# Redesigning a nanobody against a bacterial sigma-70 factor

A tryptophan in a loop is the most distinctive feature of this site, with helices on either side supplying both greasy and charged neighbours. The target is an RNA polymerase sigma-70 factor from Chitinophagaceae, and the binder is a nanobody. Sigma factors direct bacterial RNA polymerase to its promoters. Everything below is computed: both the structures and the verdicts on binding come from a model scoring its own predicted interfaces, and nothing was measured.

Target sequence: MLDVQDDIIVAFRQGDRAAFNTIYLQLRKPIITFCKYMVPLDDAEDITSDVFVRLWKFREQWNTINDVKAFLYVSARNGCLNFLKQQKTRSDKQKEIAGFLERQQEMILQSQIESELISLIKTEVDNLPDTCRTVFTLSYFEGYENAEIAERLSISDKTVRNLKSIALKTIKKNLESKGLQLSGILMLVQMIKRLP

Starting nanobody: EVQLVESGGGLVQTGDSLRLSCAASGSTFDIFMMAWFRQAPGKQRELVARVFLLGSTDYADFAKVRFTISRDTAKQTVYLQMSSLRPEDTAVYYCAVLDEYSEYWGQGTQVTVSS

Structure prediction before any mutation:
């Protein structure tokens, strides 16, 4: 899939349907994937379609691809939040996600949110003892399984689990004093990292 | 509904500076773009400058050197600093705001530059 360039935004702003189709084809699936972590697939597709309709409606206003991405992700987040608010029965995971999104209303923007979220977590990770920091980084930022971490560091699986628990408790305590829930932040950062 | 309050217009002389401001209130949605447009008598409304949520800016060619747009997100206010004003800058200046569902327009503020 070709990367969207800022010169295509100029054509899109002028109403070029081929330019819109290029933007749509490149960004539709990432937006649906973002929504699927929060709402069912059929609703994720509906929310995504509505957001792209509004992107087209306001086509004359866009300057850069990053401004387009910010609109798409923030609007999709808000659509997912509205869906979750309308549900009479929600799973514990859906309740956690809805609560996180409500508290983080200004932190879900493309480049700035990624930098601020990563910086916030990185500050707390950097303050961990060395072994805790290494295990946390391998698990949550680099995606290694516990057995892989245990083998790499020549420690037991139990020790890996204990160090992760200590690291999570420490980070959670510090972030809760700032009104933030660690699990929601880590989930959102992982979803952002999977985006193109 | 978003309400836009423009201020800072007036009568000035060639070479003067002027600062326009526009405060947005009442939005329940994120504001993605704030902008200044202008309309001189008998002419179409034209973009002067706009600023987006992440801070990127876009200026018309006539404004690139002499005008600066800025945004105070905490106050939901956009500013246009105009320098080295010329008689051709005489126009009604309009604030525009885009939230995720709608465009909103201010009533306009008159800027008149005498020679």
């Amino acid at each position: 899939m070709l990367d969207v360039q800022d010169d295509i935004i100029v054509a899109f702003r002028q109403g070029d349907r081929a330019a819109f189709n290029t933007i749509y084809l490149q960004l539709r699936k990432p937006i649906i994937t973002f929504c699927k972590y929060m709402v069912p697939l059929d609703d994720a597709e509906d929310i995504t379609s509505d957001v792209f309709v509004r992107l087209w409606k306001f086509r004359e206003q866009w300057n850069t691809i990053n401004d387009v991405k910010a609109f798409l992700y923030v609007s999709a987040r808000n659509g997912c939040l509205n869906f979750l608010k309308q549900q009479k029965t929600r799973s514990d995971k859906q309740k956690e996600i809805a609560g996180f999104l409500e508290r983080q209303q200004e932190m879900i923007l493309q480049s700035q949110i990624e930098s601020e979220l990563i910086s916030l977590i990185k500050t707390e990770v950097d303050n961990l003892p060395d072994t805790c920091r290494t295990v946390f980084t391998l698990s949550y930022f680099e995606g290694y399984e516990n057995a892989e971490i245990a083998e790499r560091l020549s420690i037991s699986d139990k020790t890996v689990r204990n160090l992760k628990s200590i690291a999570l408790k420490t980070i959670k305590k510090n972030l809760e004093s700032k009104g933030l829930q660690l699990s929601g932040i880590l989930m959102l950062v992982q979803m952002i990292k999977r985006l193109p | 509904e978003v309400q836009l309050v423009e201020s800072g217009g007036g009568l000035v002389q060639t070479g003067d500076s002027l600062r326009l401001s526009c405060a947005a209130s009442g939005s329940t949605f994120d504001i993605f773009m704030m902008a200044w447009f202008r309309q001189a008598p008998g002419k179409q409304r034209e973009l002067v400058a706009r600023v987006f949520l992440l801070g990127s800016t876009d200026y018309a060619d006539f404004a690139k050197v002499r005008f600066t747009i800025s945004r105070d997100t905490a106050k939901q206010t956009v500013y246009l600093q105009m320098s080295s004003l010329r008689p051709e800058d005489t126009a009604v200046y309009y604030c525009a705001v885009l939230d995720e569902y709608s465009e909103y327009w201010g009533q306009g503020t008159q800027v008149t530059v005498s020679s």

Residues are numbered sequentially along each chain, so nanobody positions don't follow an antibody scheme. The tryptophan is the target's W62. Around it lie the target's F58, Q61 and N63, with D67, A70, F71 and V74 further along, and the basic R54 and K57 to one side. The nanobody's F52 and L98 both pack against W62. Each variant is compared with the reference, meaning the best design so far.

Variant 1. Here F32L + S56L is examined. In the reference, F32 in CDR1 packs against the target's F71 and V74, while S56 in CDR2 hydrogen-bonds to D67. Binding to the target is predicted to be diminished by the pair, and the reference stays as it was. The model no longer settles on a confident placement, so there are no new contacts to read. One likely factor is that leucine's side chain cannot hydrogen-bond to D67 as serine does, though the two mutations can't be separated.

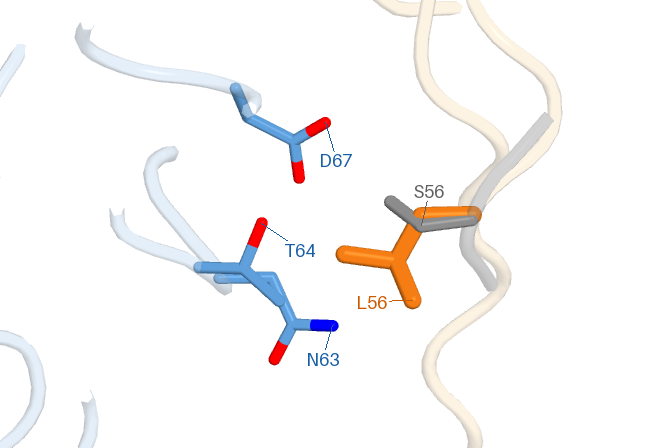
S56L near the target's N63, T64 and D67, laid onto the earlier design's pose, with the old side chain gray, the new one orange and the target blue. The close-ups each come from a single predicted structure, whose polar contacts are dashed; the text goes by what most predictions agree on, which may be fewer bonds.

Variant 2. F52I + D58N changes two CDR2 positions. F52 lies across the target's Q61, W62, N63 and D67, and D58 packs against N63. Flag on F52I + D58N: possible affinity loss, by the model's prediction, so the reference is kept. Again the complex has no reliable pose. Isoleucine has no aromatic ring to set against W62, which may contribute, but the loss belongs to the pair.

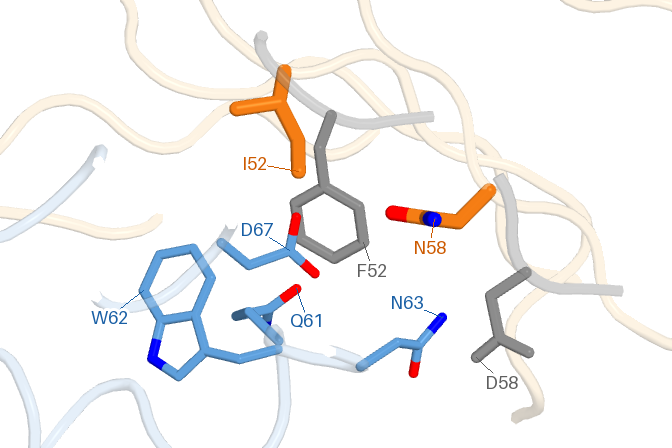
F52I and D58N beside the target's Q61, W62, N63 and D67.

Variant 3. Next comes D58Q + L98F. D58 still packs against the target's N63, and L98 in CDR3 sits among F58, Q61 and W62. Model says D58Q + L98F weakens the interface with the target, and neither mutation is kept. The predicted pose is too uncertain to give contacts. Phenylalanine is bulkier than leucine and may not fit the same space, but the change at 58 could matter just as much.

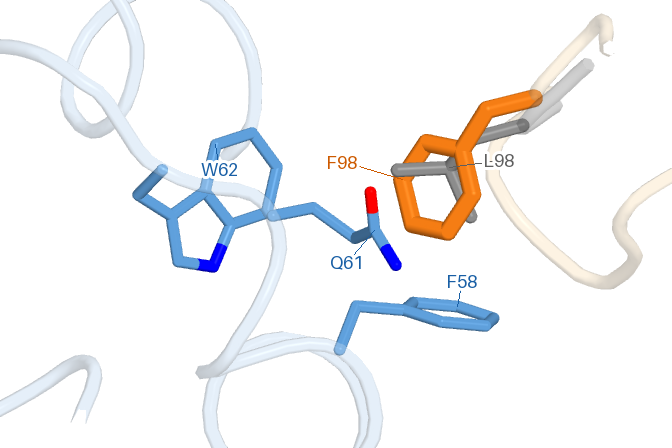
L98F beside the target's F58, Q61 and W62.

Variant 4. Here D99T is examined on its own. D99 in CDR3 comes only marginally near the target's F58. Binding to the target is predicted to be greatly enhanced by it, and T99 joins the reference. The new threonine touches no more than the aspartate did; the changes are elsewhere. The binder's E100 now packs on R54 and forms a salt bridge with it, and D30 hydrogen-bonds to Q105, while R50 gives up its bond to the backbone of E60 and its packing on Q61. Removing a negative charge from an acidic loop may help indirectly, but the direct contacts don't explain the gain.

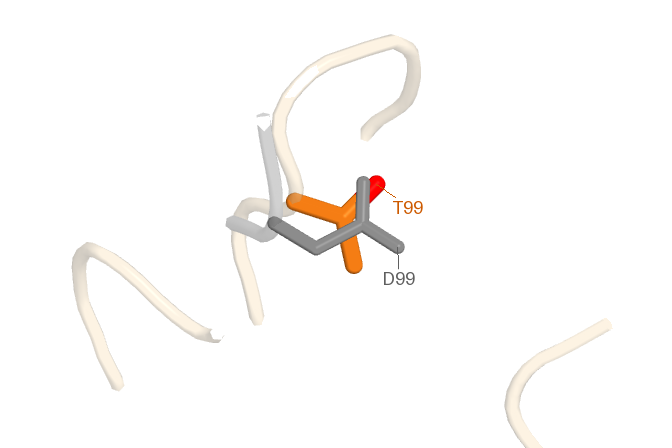
D99T in CDR3, with no target residue close enough to be drawn.

Variant 5. F52L + S56W returns to two CDR2 positions. F52 covers Q61, W62, N63 and D67 on the target, and S56 holds its hydrogen bond to D67. Flag on F52L + S56W: possible affinity loss, predicted to be large, so F52 and S56 remain. No dependable pose emerges. Leucine is greasy but not aromatic, and tryptophan is far larger than serine; either could disturb this surface, and the variant doesn't say which does.

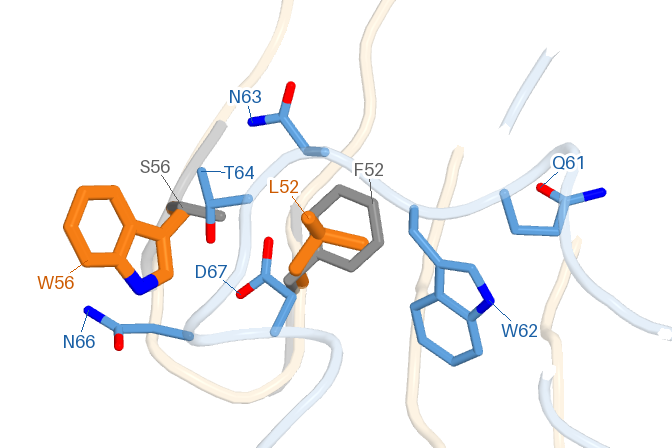
F52L and S56W near the target's Q61, W62, N63, T64, N66 and D67, laid onto the earlier design's pose.

Variant 6. L54S + Y101F pairs a CDR2 change with one in CDR3. L54 now packs on the target's N66, A70 and L109. Y101 packs on R54, and its backbone hydrogen-bonds to K57. Model says L54S + Y101F weakens the interface with the target, in prediction, and the reference is unchanged. S54 gains a hydrogen bond to D67 in place of the greasy packing, F101 keeps both of its predecessor's contacts, and D30 loses its bond to Q105. The small serine may not repay what leucine's packing gave, but the contacts leave the cause open.

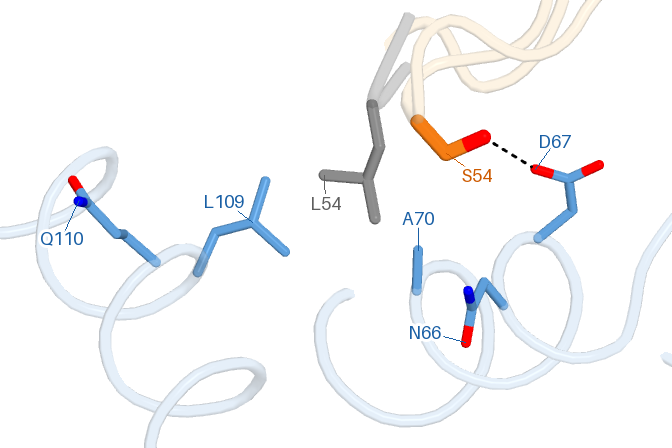
L54S near the target's N66, D67, A70, L109 and Q110.

Variant 7. Here S56K + D58E is examined. S56 hydrogen-bonds to the target's D67, and D58 packs on N63. Binding to the target is predicted to be strongly diminished by the pair, so both original residues stay. The pose is not confident. That is a surprise on charge alone, since lysine should be attracted to D67. Lysine is also much longer than serine, which may be the trouble, but no contacts are available to test the idea.

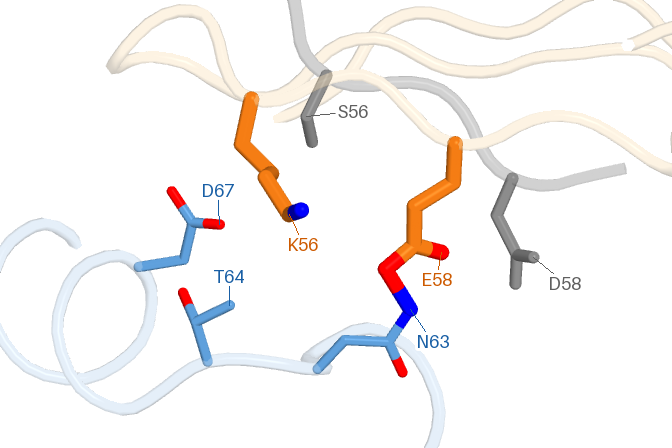
S56K and D58E near the target's N63, T64 and D67.

Variant 8. L54T + T57V stays within CDR2. L54 packs on the target's N66, A70 and L109, while T57 hydrogen-bonds to N63 through its backbone. Flag on L54T + T57V: possible affinity gain, as the model predicts it, and both mutations enter the reference. T54 hydrogen-bonds to D67 and packs on it. V57 keeps the backbone bond, which doesn't depend on the side chain. R50 regains its bond to the backbone of E60 and its packing on Q61, and also hydrogen-bonds to Q61. A small polar residue facing the acidic D67 is a plausible part of the gain, though T57V may share in it.

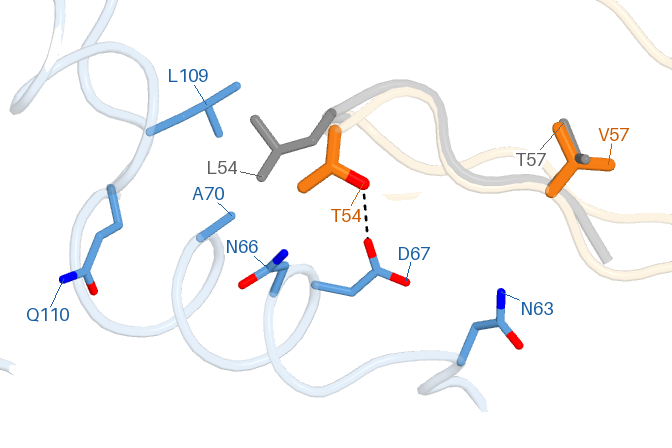
L54T and T57V near the target's N63, N66, D67, A70, L109 and Q110.

Variant 9. F52Y + S102I comes next. F52 packs on Q61, W62, N63 and D67, and S102 in CDR3 is only just within reach of the target's F58. Model says F52Y + S102I weakens the interface with the target, again a prediction, and the reference holds. Y52 keeps all the packing and adds a hydrogen bond to the backbone of Q61, while I102 gains nothing. E100 picks up a bond to S75, but R50 stops packing on Q61 and E103 stops packing on F58. Those losses may outweigh the added bonds, though it is unclear which mutation causes them.

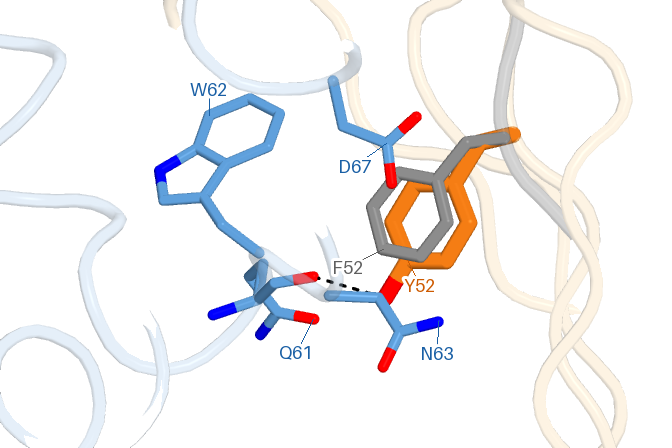
F52Y beside the target's Q61, W62, N63 and D67.

Variant 10. Here S56F + L98Y is examined. S56 bonds to the target's D67, and L98 packs among F58, Q61 and W62. Binding to the target is predicted to be much diminished by it, and neither mutation is kept. The model can't place the complex with confidence. Both replacements are larger and aromatic, so crowding is a reasonable guess, shared between them.

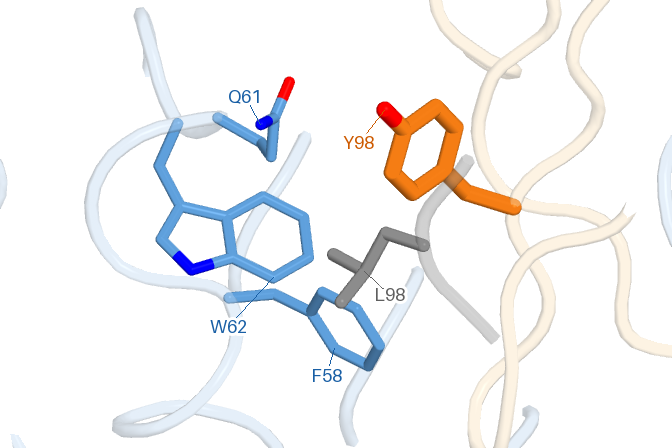
L98Y beside the target's F58, Q61 and W62.

Variant 11. V57D + E100H touches one residue from each of two loops. V57 bonds to N63 through its backbone. E100 does more: it has a salt bridge, packing and a backbone hydrogen bond to the target's R54, packing on S75, and a hydrogen bond to N78. Flag on V57D + E100H: possible affinity loss, and a large one by prediction, so V57 and E100 stay. No trustworthy pose remains. Histidine lacks glutamate's firm negative charge and so is a poorer partner for R54, a likely factor alongside the new charge at 57.

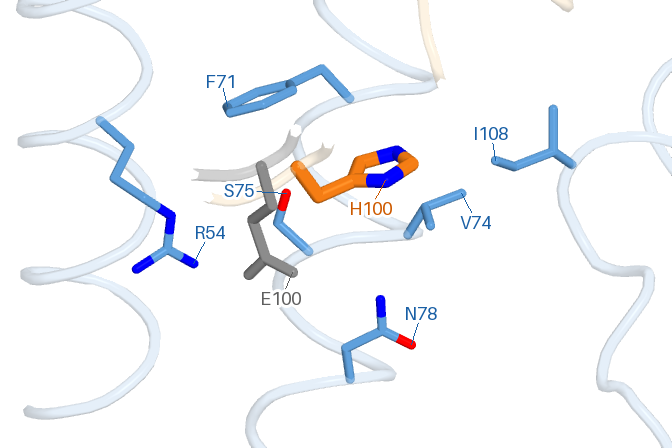
E100H near the target's R54, F71, V74, S75, N78 and I108.

Variant 12. T54M + S56T changes two residues that both hydrogen-bond to the target's D67; T54 packs on it as well. Model says T54M + S56T weakens the interface with the target, with a large predicted drop, and the reference is retained. M54 packs on A70 instead, T56 only grazes N63, T64 and D67, and M33 loses its packing on Q61. The likely reason is that D67 is left without either polar partner.

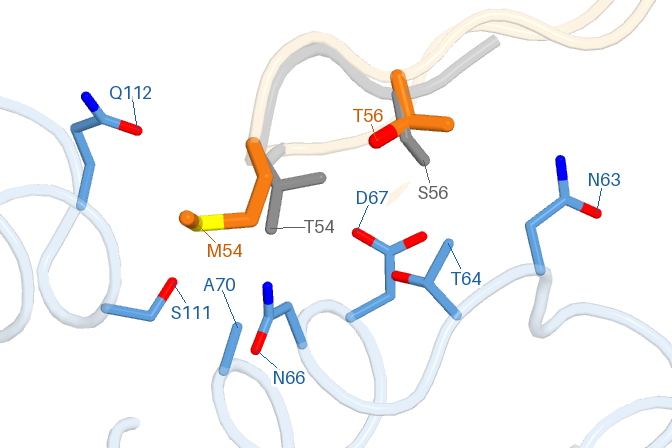
T54M and S56T near the target's N63, T64, N66, D67, A70, S111 and Q112.

Variant 13. Here L98V + Y101D is examined. L98 packs on the target's F58, Q61 and W62; Y101 packs on R54 and bonds to K57 through its backbone. Binding to the target is predicted to be heavily diminished by it, and the reference stands. V98 still reaches F58 and Q61 but not W62, and D101 keeps only the backbone bond. F32 gains packing on W62, evidently not enough. The smaller valine and the missing aromatic ring both plausibly cost packing.

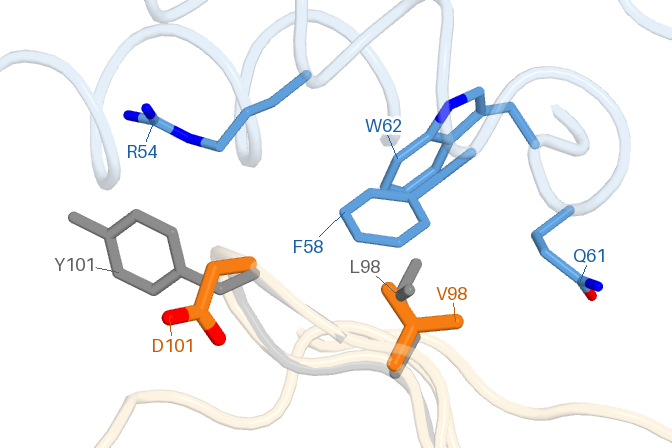
L98V and Y101D near the target's R54, F58, Q61 and W62.

Variant 14. L53M + E103V is next. L53 in CDR2 packs on the target's L109, and E103 in CDR3 packs on F58 and hydrogen-bonds to Q61. Flag on L53M + E103V: possible affinity gain, on the model's prediction, and both mutations are carried forward. M53 packs on A70, and V103 keeps F58 while giving up the bond to Q61; R50 loses its bond to Q61 too. Greasy valine may simply suit F58 better than charged glutamate, but the pair shares the credit.

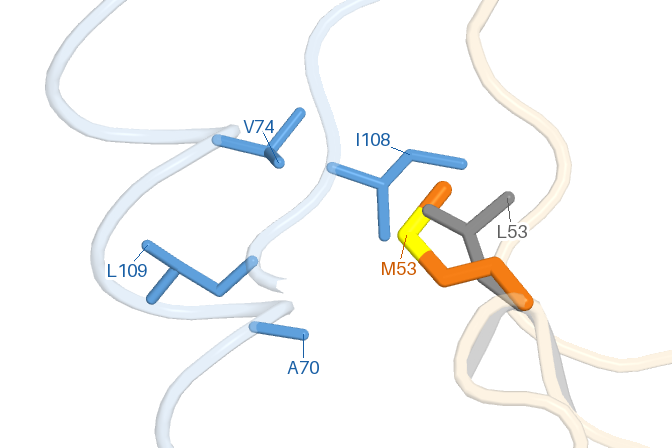
L53M near the target's A70, V74, I108 and L109.

Variant 15. D30W + L98A spans CDR1 and CDR3. D30 packs on the target's V74 and hydrogen-bonds to N78, and L98 packs on F58, Q61 and W62. Model says D30W + L98A weakens the interface with the target, by a large predicted margin, so the reference is unchanged. The pose shifts: W30 packs on V74 and L109, A98 has no steady contact, F32 loses V74 and E100 loses its packing on R54. Alanine is probably too small to fill leucine's place, though W30 may also drive the shift.

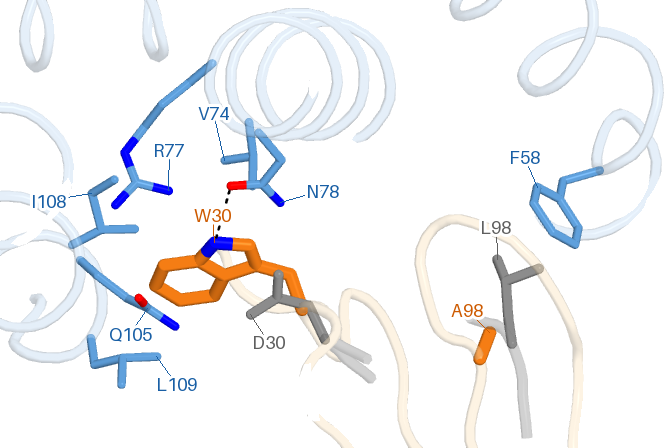
D30W and L98A near the target's F58, V74, R77, N78, Q105, I108 and L109.

The best design overall is therefore the variant 14 reference, carrying L53M, L54T, T57V, D99T and E103V. It is predicted to bind far better than the starting nanobody, with a confident interface.

Final nanobody: EVQLVESGGGLVQTGDSLRLSCAASGSTFDIFMMAWFRQAPGKQRELVARVFMTGSVDYADFAKVRFTISRDTAKQTVYLQMSSLRPEDTAVYYCAVLTEYSVYWGQGTQVTVSS

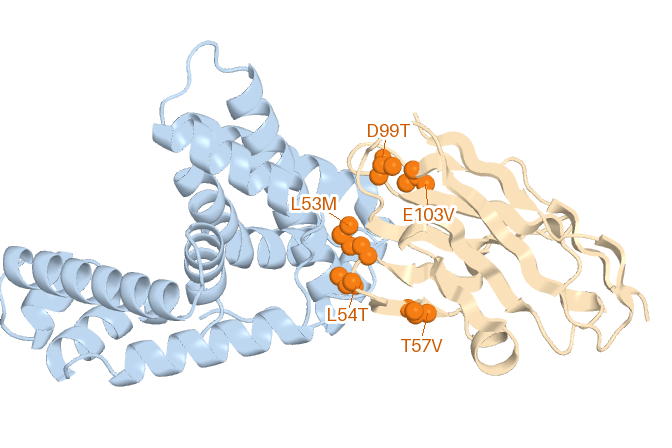
The whole final complex, target pale blue and nanobody pale orange, with the side chains that differ from the start shown as orange spheres.

What does this target want from a binder? The predictions favor a medium-sized greasy residue at 98, among F58, Q61 and W62: leucine outlasts phenylalanine, tyrosine, valine and alanine. They favor phenylalanine at 52, where isoleucine, leucine and tyrosine all came with losses. Facing D67, they favor small polar side chains: serine at 56, and threonine at 54, where serine and methionine sat in losing pairs. Glutamate at 100 suits the basic R54, and tyrosine at 101 packs on it too. D30 and F32 look worth keeping in CDR1, as does D58 in CDR2. Valine at 103 and methionine at 53 are favored only as a pair.

What to avoid, on these predictions, is bulk or a long charged chain at 56, and an acid at 99, the one position tested alone. Everywhere else mutations arrived in pairs, so those preferences are leads to test one at a time.